Interviewer: What is the target, and where does the binder sit?

Designer: It is a DUF3024 family protein from Comamonadaceae. The binder, a nanobody, covers a helix, the adjoining loop and strands, and the C-terminal tail. All the structures and binding effects here are computed, not measured.

Interviewer: The target sequence is MAFSEFEVRRIIKVVAGFVEKRRPPAYVRDQLDLMFSIEGQSVLLRQKRRLMDGEVIERPFAKATWVKTQQVWKLYWQRADLKWHSYEPAAAVSTIEAFCDVVDKDLYRCFWG

The starting nanobody, numbered sequentially, is QVQLVESGGGLVQPGGSLRLSCAASGITGIILFMGWYRQAPGKQRELVARSPRSGSTEYADSVKGRFTISRDNDKSTVYLQMNSLKPEDTAVYYCNIVEAGRGGIRYRESWGQGTQVTVSS

Computed backbone of the complex, before any changes:
Amino acid sequence: MAFSEFEVRRIIKVVAGFVEKRRPPAYVRDQLDLMFSIEGQSVLLRQKRRLMDGEVIERPFAKATWVKTQQVWKLYWQRADLKWHSYEPAAAVSTIEAFCDVVDKDLYRCFWG
Amino acid sequence: QVQLVESGGGLVQPGGSLRLSCAASGITGIILFMGWYRQAPGKQRELVARSPRSGSTEYADSVKGRFTISRDNDKSTVYLQMNSLKPEDTAVYYCNIVEAGRGGIRYRESWGQGTQVTVSS
Repeated sequence: MAFSEFEVRRIIKVVAGFVEKRRPPAYVRDQLDLMFSIEGQSVLLRQKRRLMDGEVIERPFAKATWVKTQQVWKLYWQRADLKWHSYEPAAAVSTIEAFCDVVDKDLYRCFWG
Repeated sequence: QVQLVESGGGLVQPGGSLRLSCAASGITGIILFMGWYRQAPGKQRELVARSPRSGSTEYADSVKGRFTISRDNDKSTVYLQMNSLKPEDTAVYYCNIVEAGRGGIRYRESWGQGTQVTVSS
């Protein structure tokens, strides 16, 4: 079930603010950058990296999925196997702001490395 | 913790040369940039040269053609070859590294303690 237009605008405001705060300085962004996307019931945080050969890749690293029946965001992280795993330290949070805070603090070094 | 150790500074006459070295230890991520900055008394720290992991090296206009940055990725060491030195190059020169975390998007800037370069007759 997709978000309403109003819900999407609120999510964008919160997540875009977080992304802008955490983005590296402009001169670094050609080598490393942070972005997000909204896909269905999920908000994904994505990294951009330039590889040694000059190729640019974009990879999701954190995901929050809204579960309407439970009124929570379920949190996931992507491991080296490129699969989504539940983020056990905080498997669910109640707000999109809390998702951003969990990622920002990264107590177990799952998101930022 | 990342530690950066500069060496190679000193007193030289105008027209002389110096080679600065910076050895990095404690790197746990991927080095995105290695570079040199300088700060003269009463002035703001300014970029001298910056070498990206991939792409083109950036030089300050005031040093182009005279200074050359190079890297030894195997040793996590960056060099600055300074030729045709002028009195206006007198400054403390700082090594700088920007690294990214493994598989993540965290970045970190690290700075050395600096090495004095004095160009005087």

What do Val98His and Arg106Lys do together?

Designer: They bring a large predicted loss. Both lie in CDR3, where Val98 grazes the target's Tyr27 and Val28, and Arg106 rests on its Trp112. The variant has no reliable pose, so the contacts cannot explain the loss.

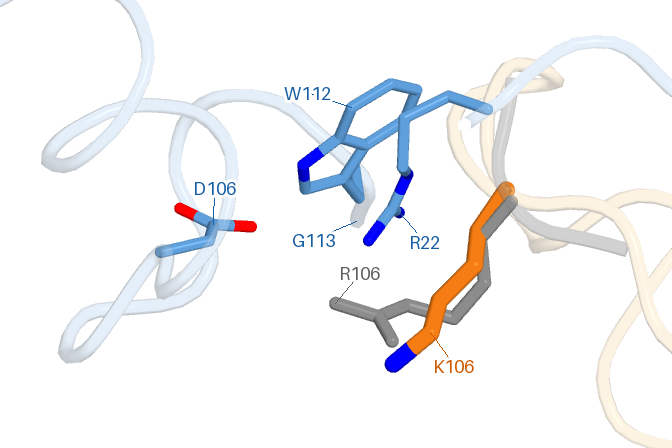
Arg106Lys near target Arg22, Asp106, Trp112 and Gly113, with the old side chain gray, the new one orange and the target blue. Here and below, any dashes link polar atoms that lie close in one sampled model; the text counts only contacts that most of the models share.

Interviewer: And Arg50Lys with Tyr107Phe?

Designer: That design scores far below the start. Originally, CDR2's Arg50 lies against target Tyr27, and CDR3's Tyr107 against target Pro24 and Pro25. Both substitutions look conservative, yet no convincing pose emerges, and neither can be singled out.

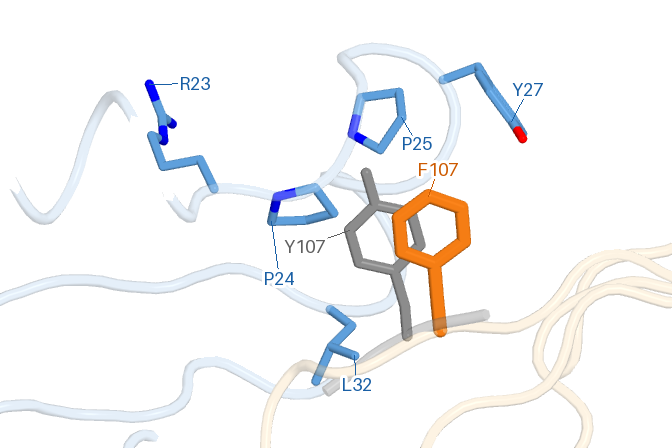
Tyr107Phe beside target Pro24, Pro25 and Tyr27.

Interviewer: What about Gly103Arg and Ile105Pro in CDR3?

Designer: A large predicted gain makes this the best design so far. Arg103 keeps glycine's backbone hydrogen bond to target Gln47 and adds bonds to the backbone of target Gln78, Cys110 and Gly113. Ile105 touches the target's Leu34 and Phe61, while proline also reaches Gln47 and Trp112. Its ring may help shape the loop, though this pair alone cannot divide the credit.

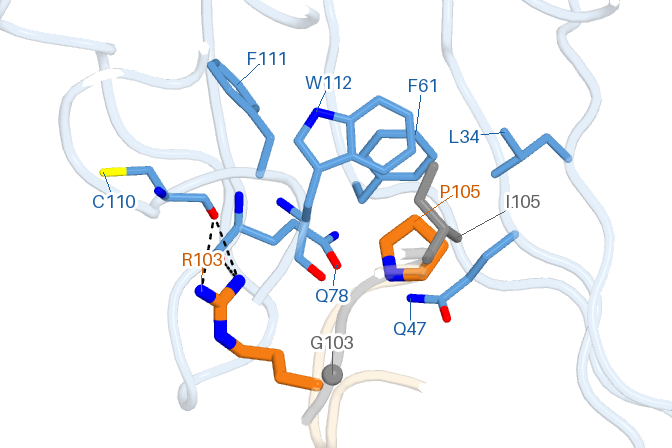
Ile105Pro and Gly103Arg among target Leu34, Gln47, Phe61, Cys110 and Trp112.

Interviewer: How does Tyr107Trp fare on that design?

Designer: It scores above it and is carried forward. Tyrosine touches target Pro24, Pro25 and Val28. Tryptophan gives up Val28 but adds target Arg23 and a hydrogen bond to the backbone of Arg22. The broader ring and its NH donor probably suit this proline-rich loop.

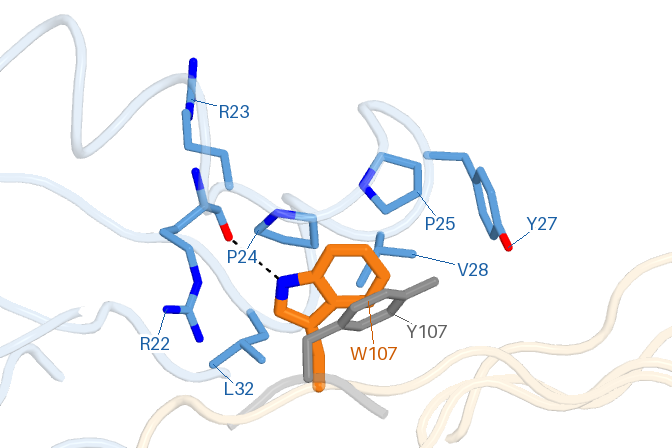
Tyr107Trp with target Arg22, Arg23, Pro24 and Pro25.

Interviewer: What happens with Pro105Ile?

Designer: Restoring isoleucine gives a large predicted loss. It keeps proline's partners, adds target Leu32 and forms a backbone bond with Trp112. However, binder Arg103 and Gly104 lose backbone bonds to target Gln47 and Gly113. Proline itself matters, then, perhaps by positioning its neighbors.

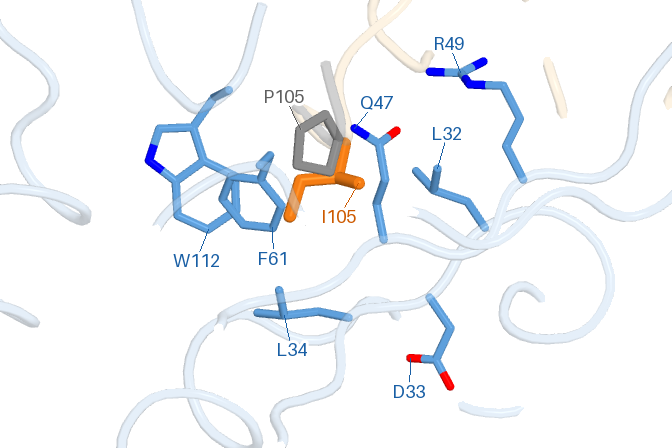
Pro105Ile among target Leu32, Leu34, Gln47, Phe61 and Trp112.

Interviewer: And Arg50Tyr with Gly101Asp?

Designer: The pair scores far below the best design so far. Tyr50 loses arginine's contact with target Tyr27. In CDR3, Asp101 keeps glycine's backbone bond to target Arg49, but binder Gly104 lets go of target Gly113. Either substitution could be responsible.

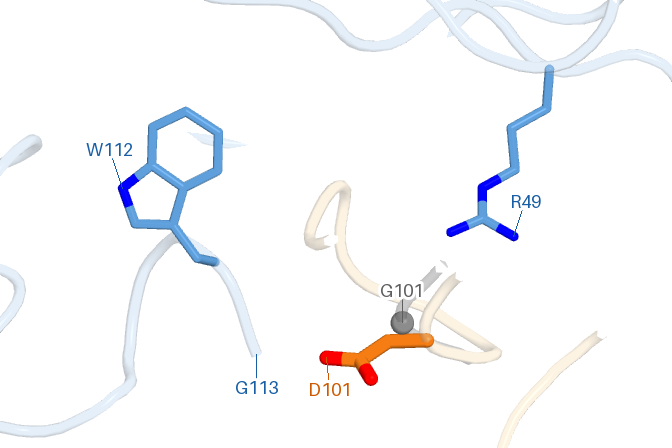
Gly101Asp near target Arg49, Trp112 and Gly113.

Interviewer: What does Pro105Leu do?

Designer: It too causes a large predicted loss. Leucine makes the same contacts as isoleucine, and the same two neighboring backbone bonds disappear, even as binder Arg106 gains a salt bridge to target Asp106. Loop shape seems to count for more than extra hydrophobic contact.

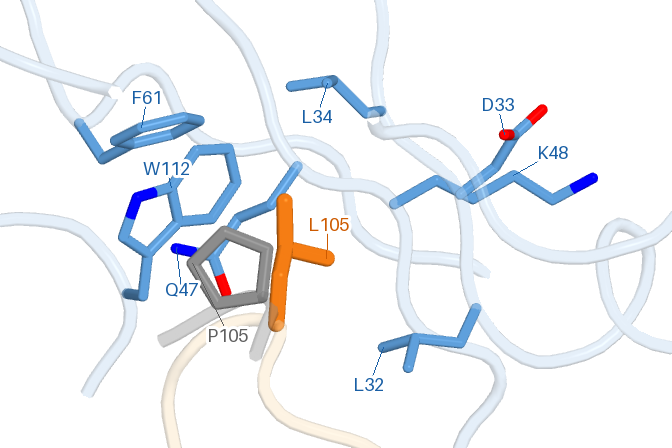
Pro105Leu among target Leu32, Leu34, Gln47, Phe61 and Trp112.

Interviewer: How about Gly55Arg in CDR2?

Designer: It scores about level with the best design so far and is not kept. Neither residue holds a steady contact with the target. Binder Ser54 loses its backbone bond to target Gln31 at no evident cost.

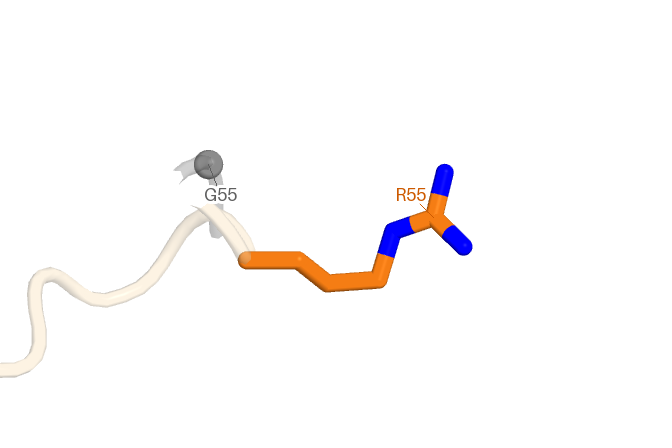
Gly55Arg, with the old binder laid onto the new pose and no target residue close enough to draw.

Interviewer: And Gly101Ala?

Designer: There is little predicted change, so glycine stays. Alanine preserves the backbone bond to target Arg49 and touches target Gly113, while binder Gly104 loses its bond there. A methyl group apparently fits without helping.

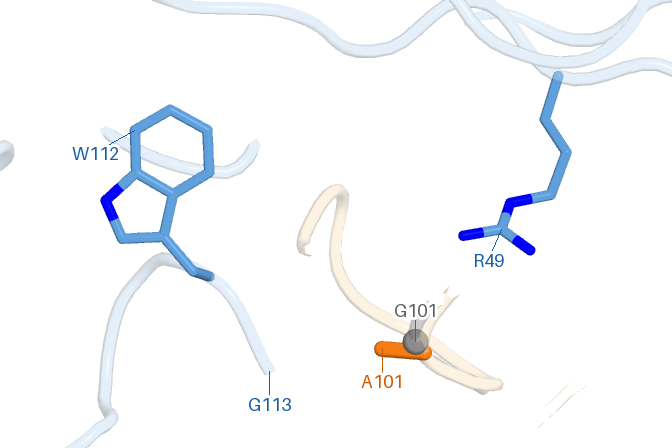
Gly101Ala near target Arg49, Trp112 and Gly113.

Interviewer: What comes of Phe33Val in CDR1?

Designer: A predicted gain, making it the best design so far. Phenylalanine spans the target helix at Tyr27, Val28 and Gln31, whereas valine touches only Tyr27. Binder Pro52 now meets target Gln31, and binder Ser54 hydrogen-bonds to target Arg50. Removing bulk may let CDR2 settle closer.

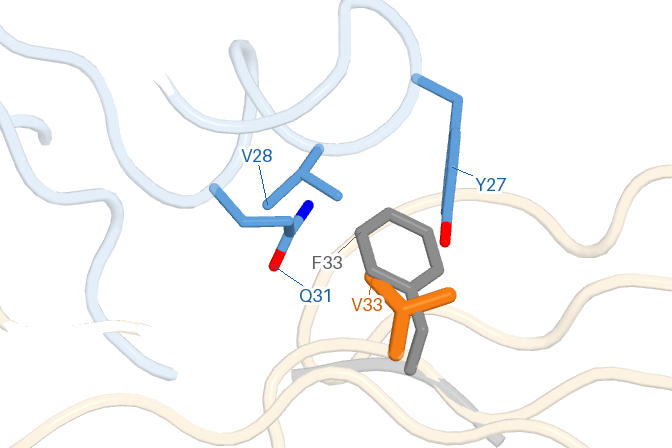
Phe33Val facing target Tyr27, Val28 and Gln31.

Interviewer: And Arg53Ile in CDR2?

Designer: It scores about the same and is set aside. Both side chains lean on target Met52, suggesting that this contact needs no charge.

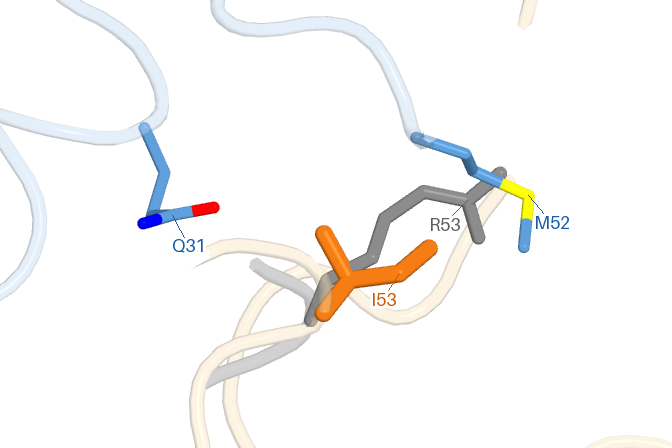
Arg53Ile near target Gln31 and Met52.

Interviewer: What about its neighbor, with Ser54Gly?

Designer: The prediction hardly moves, and serine stays. Serine hydrogen-bonds to target Gln31, Arg50 and Leu51 and touches Met52, while glycine holds none of these. Binder Arg53 picks up bonds to target Gln31 and Arg50, which may compensate.

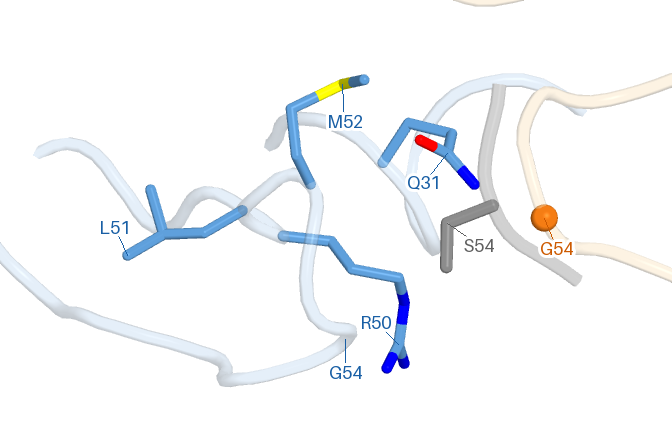
Ser54Gly near target Gln31, Arg50, Leu51 and Met52.

Interviewer: How does Val33Ser compare?

Designer: It scores on a par with valine, which is retained. Serine still touches target Tyr27, while CDR2's contacts rearrange. Small size therefore seems more important here than hydrophobicity.

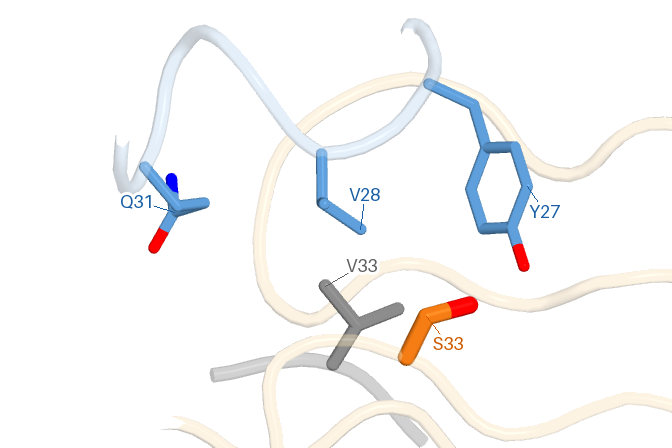
Val33Ser facing target Tyr27, Val28 and Gln31.

Interviewer: And Gly101Glu with Trp107Gln?

Designer: Together they give a large predicted loss. Glu101 keeps the backbone bond to target Arg49 and touches Gly113. Gln107 retains target Pro24 and Leu32 but gives up Arg23, Pro25 and the bond to Arg22. Losing the ring is a plausible cause, but the new acid may contribute.

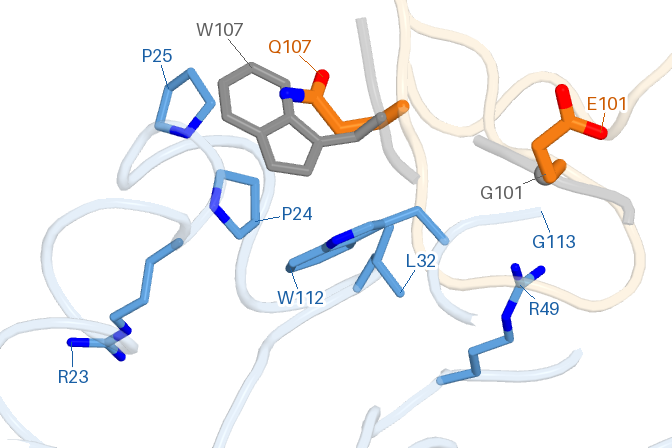
Trp107Gln and Gly101Glu with target Arg23, Pro24, Pro25, Arg49 and Gly113.

Interviewer: What does Thr57Pro do in CDR2?

Designer: It makes no real predicted difference and is dropped. Neither residue steadily touches the target, and binder Ser54's lost bond to target Arg50 seems dispensable.

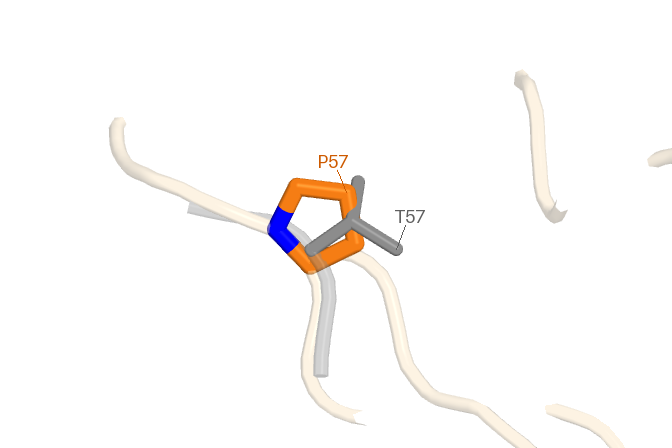
Thr57Pro, with no target residue close enough to draw.

Interviewer: And Arg103Lys?

Designer: Lysine scores about even with arginine, which stays. In this design, either one holds target Gln47 through its backbone, so arginine's earlier side-chain bonds appear unnecessary.

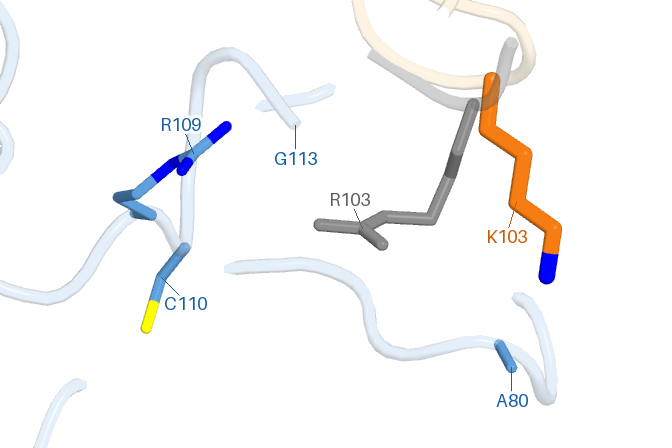
Arg103Lys near target Arg109, Cys110 and Gly113.

Interviewer: What about Pro52Leu with Pro105Tyr?

Designer: That scores far below the best design so far. Leu52 leaves target Gln31 and only brushes Tyr27, and binder Ser54 loses its hold on target Gln31 and Arg50. Tyr105 forms backbone bonds with target Gln47 and Trp112 but abandons Leu34 and Phe61. This fits the other losses at position 105, although Leu52 may share the blame.

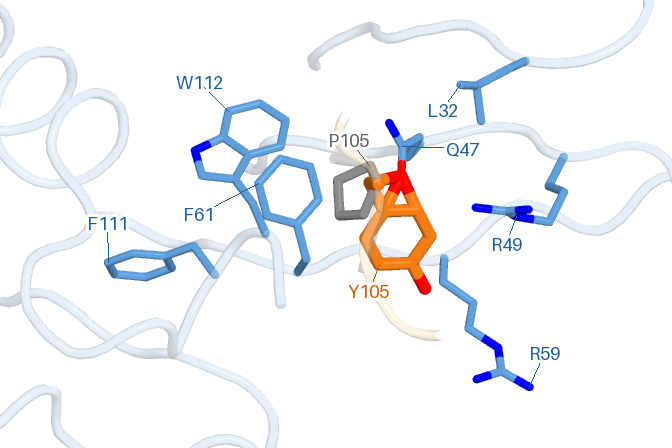
Pro105Tyr near target Gln47, Phe61 and Trp112.

Interviewer: Which design is best overall?

Designer: The one carrying Phe33Val, Gly103Arg, Ile105Pro and Tyr107Trp. It scores far above the start, with a confidently predicted interface.

Its sequence is QVQLVESGGGLVQPGGSLRLSCAASGITGIILVMGWYRQAPGKQRELVARSPRSGSTEYADSVKGRFTISRDNDKSTVYLQMNSLKPEDTAVYYCNIVEAGRRGPRWRESWGQGTQVTVSS

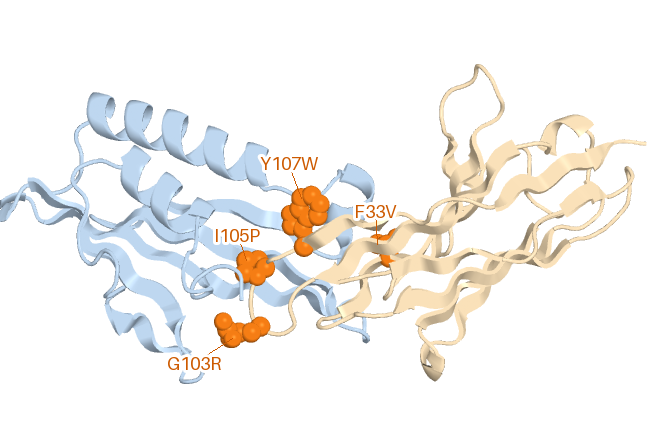
The whole final complex, with the target pale blue, the binder pale orange and side chains that differ from the start as orange spheres.

Interviewer: What does this target want from a binder?

Designer: The predictions favor a CDR3 whose backbone, at positions 101, 103 and 104, bonds to the target strand at Gln47 and Arg49. They favor proline at binder 105, against target Leu34, Phe61 and Trp112, and tryptophan at 107, over target Arg22 to Pro25. Binder 33 does best small, facing target Tyr27, which the binder's Arg50, Asn96, Val98 and Glu109 also contact. Arginine or lysine serves at 103, and binder positions 53, 54, 55 and 57 tolerate the substitutions tried.

The predictions argue against a bulky ring at 33 and against replacing Pro105, even when that adds contacts. Acids at binder 101 and changes to its Arg50, Pro52, Val98 or Arg106 deserve caution, though they appear only in losing pairs, so their individual effects are unknown.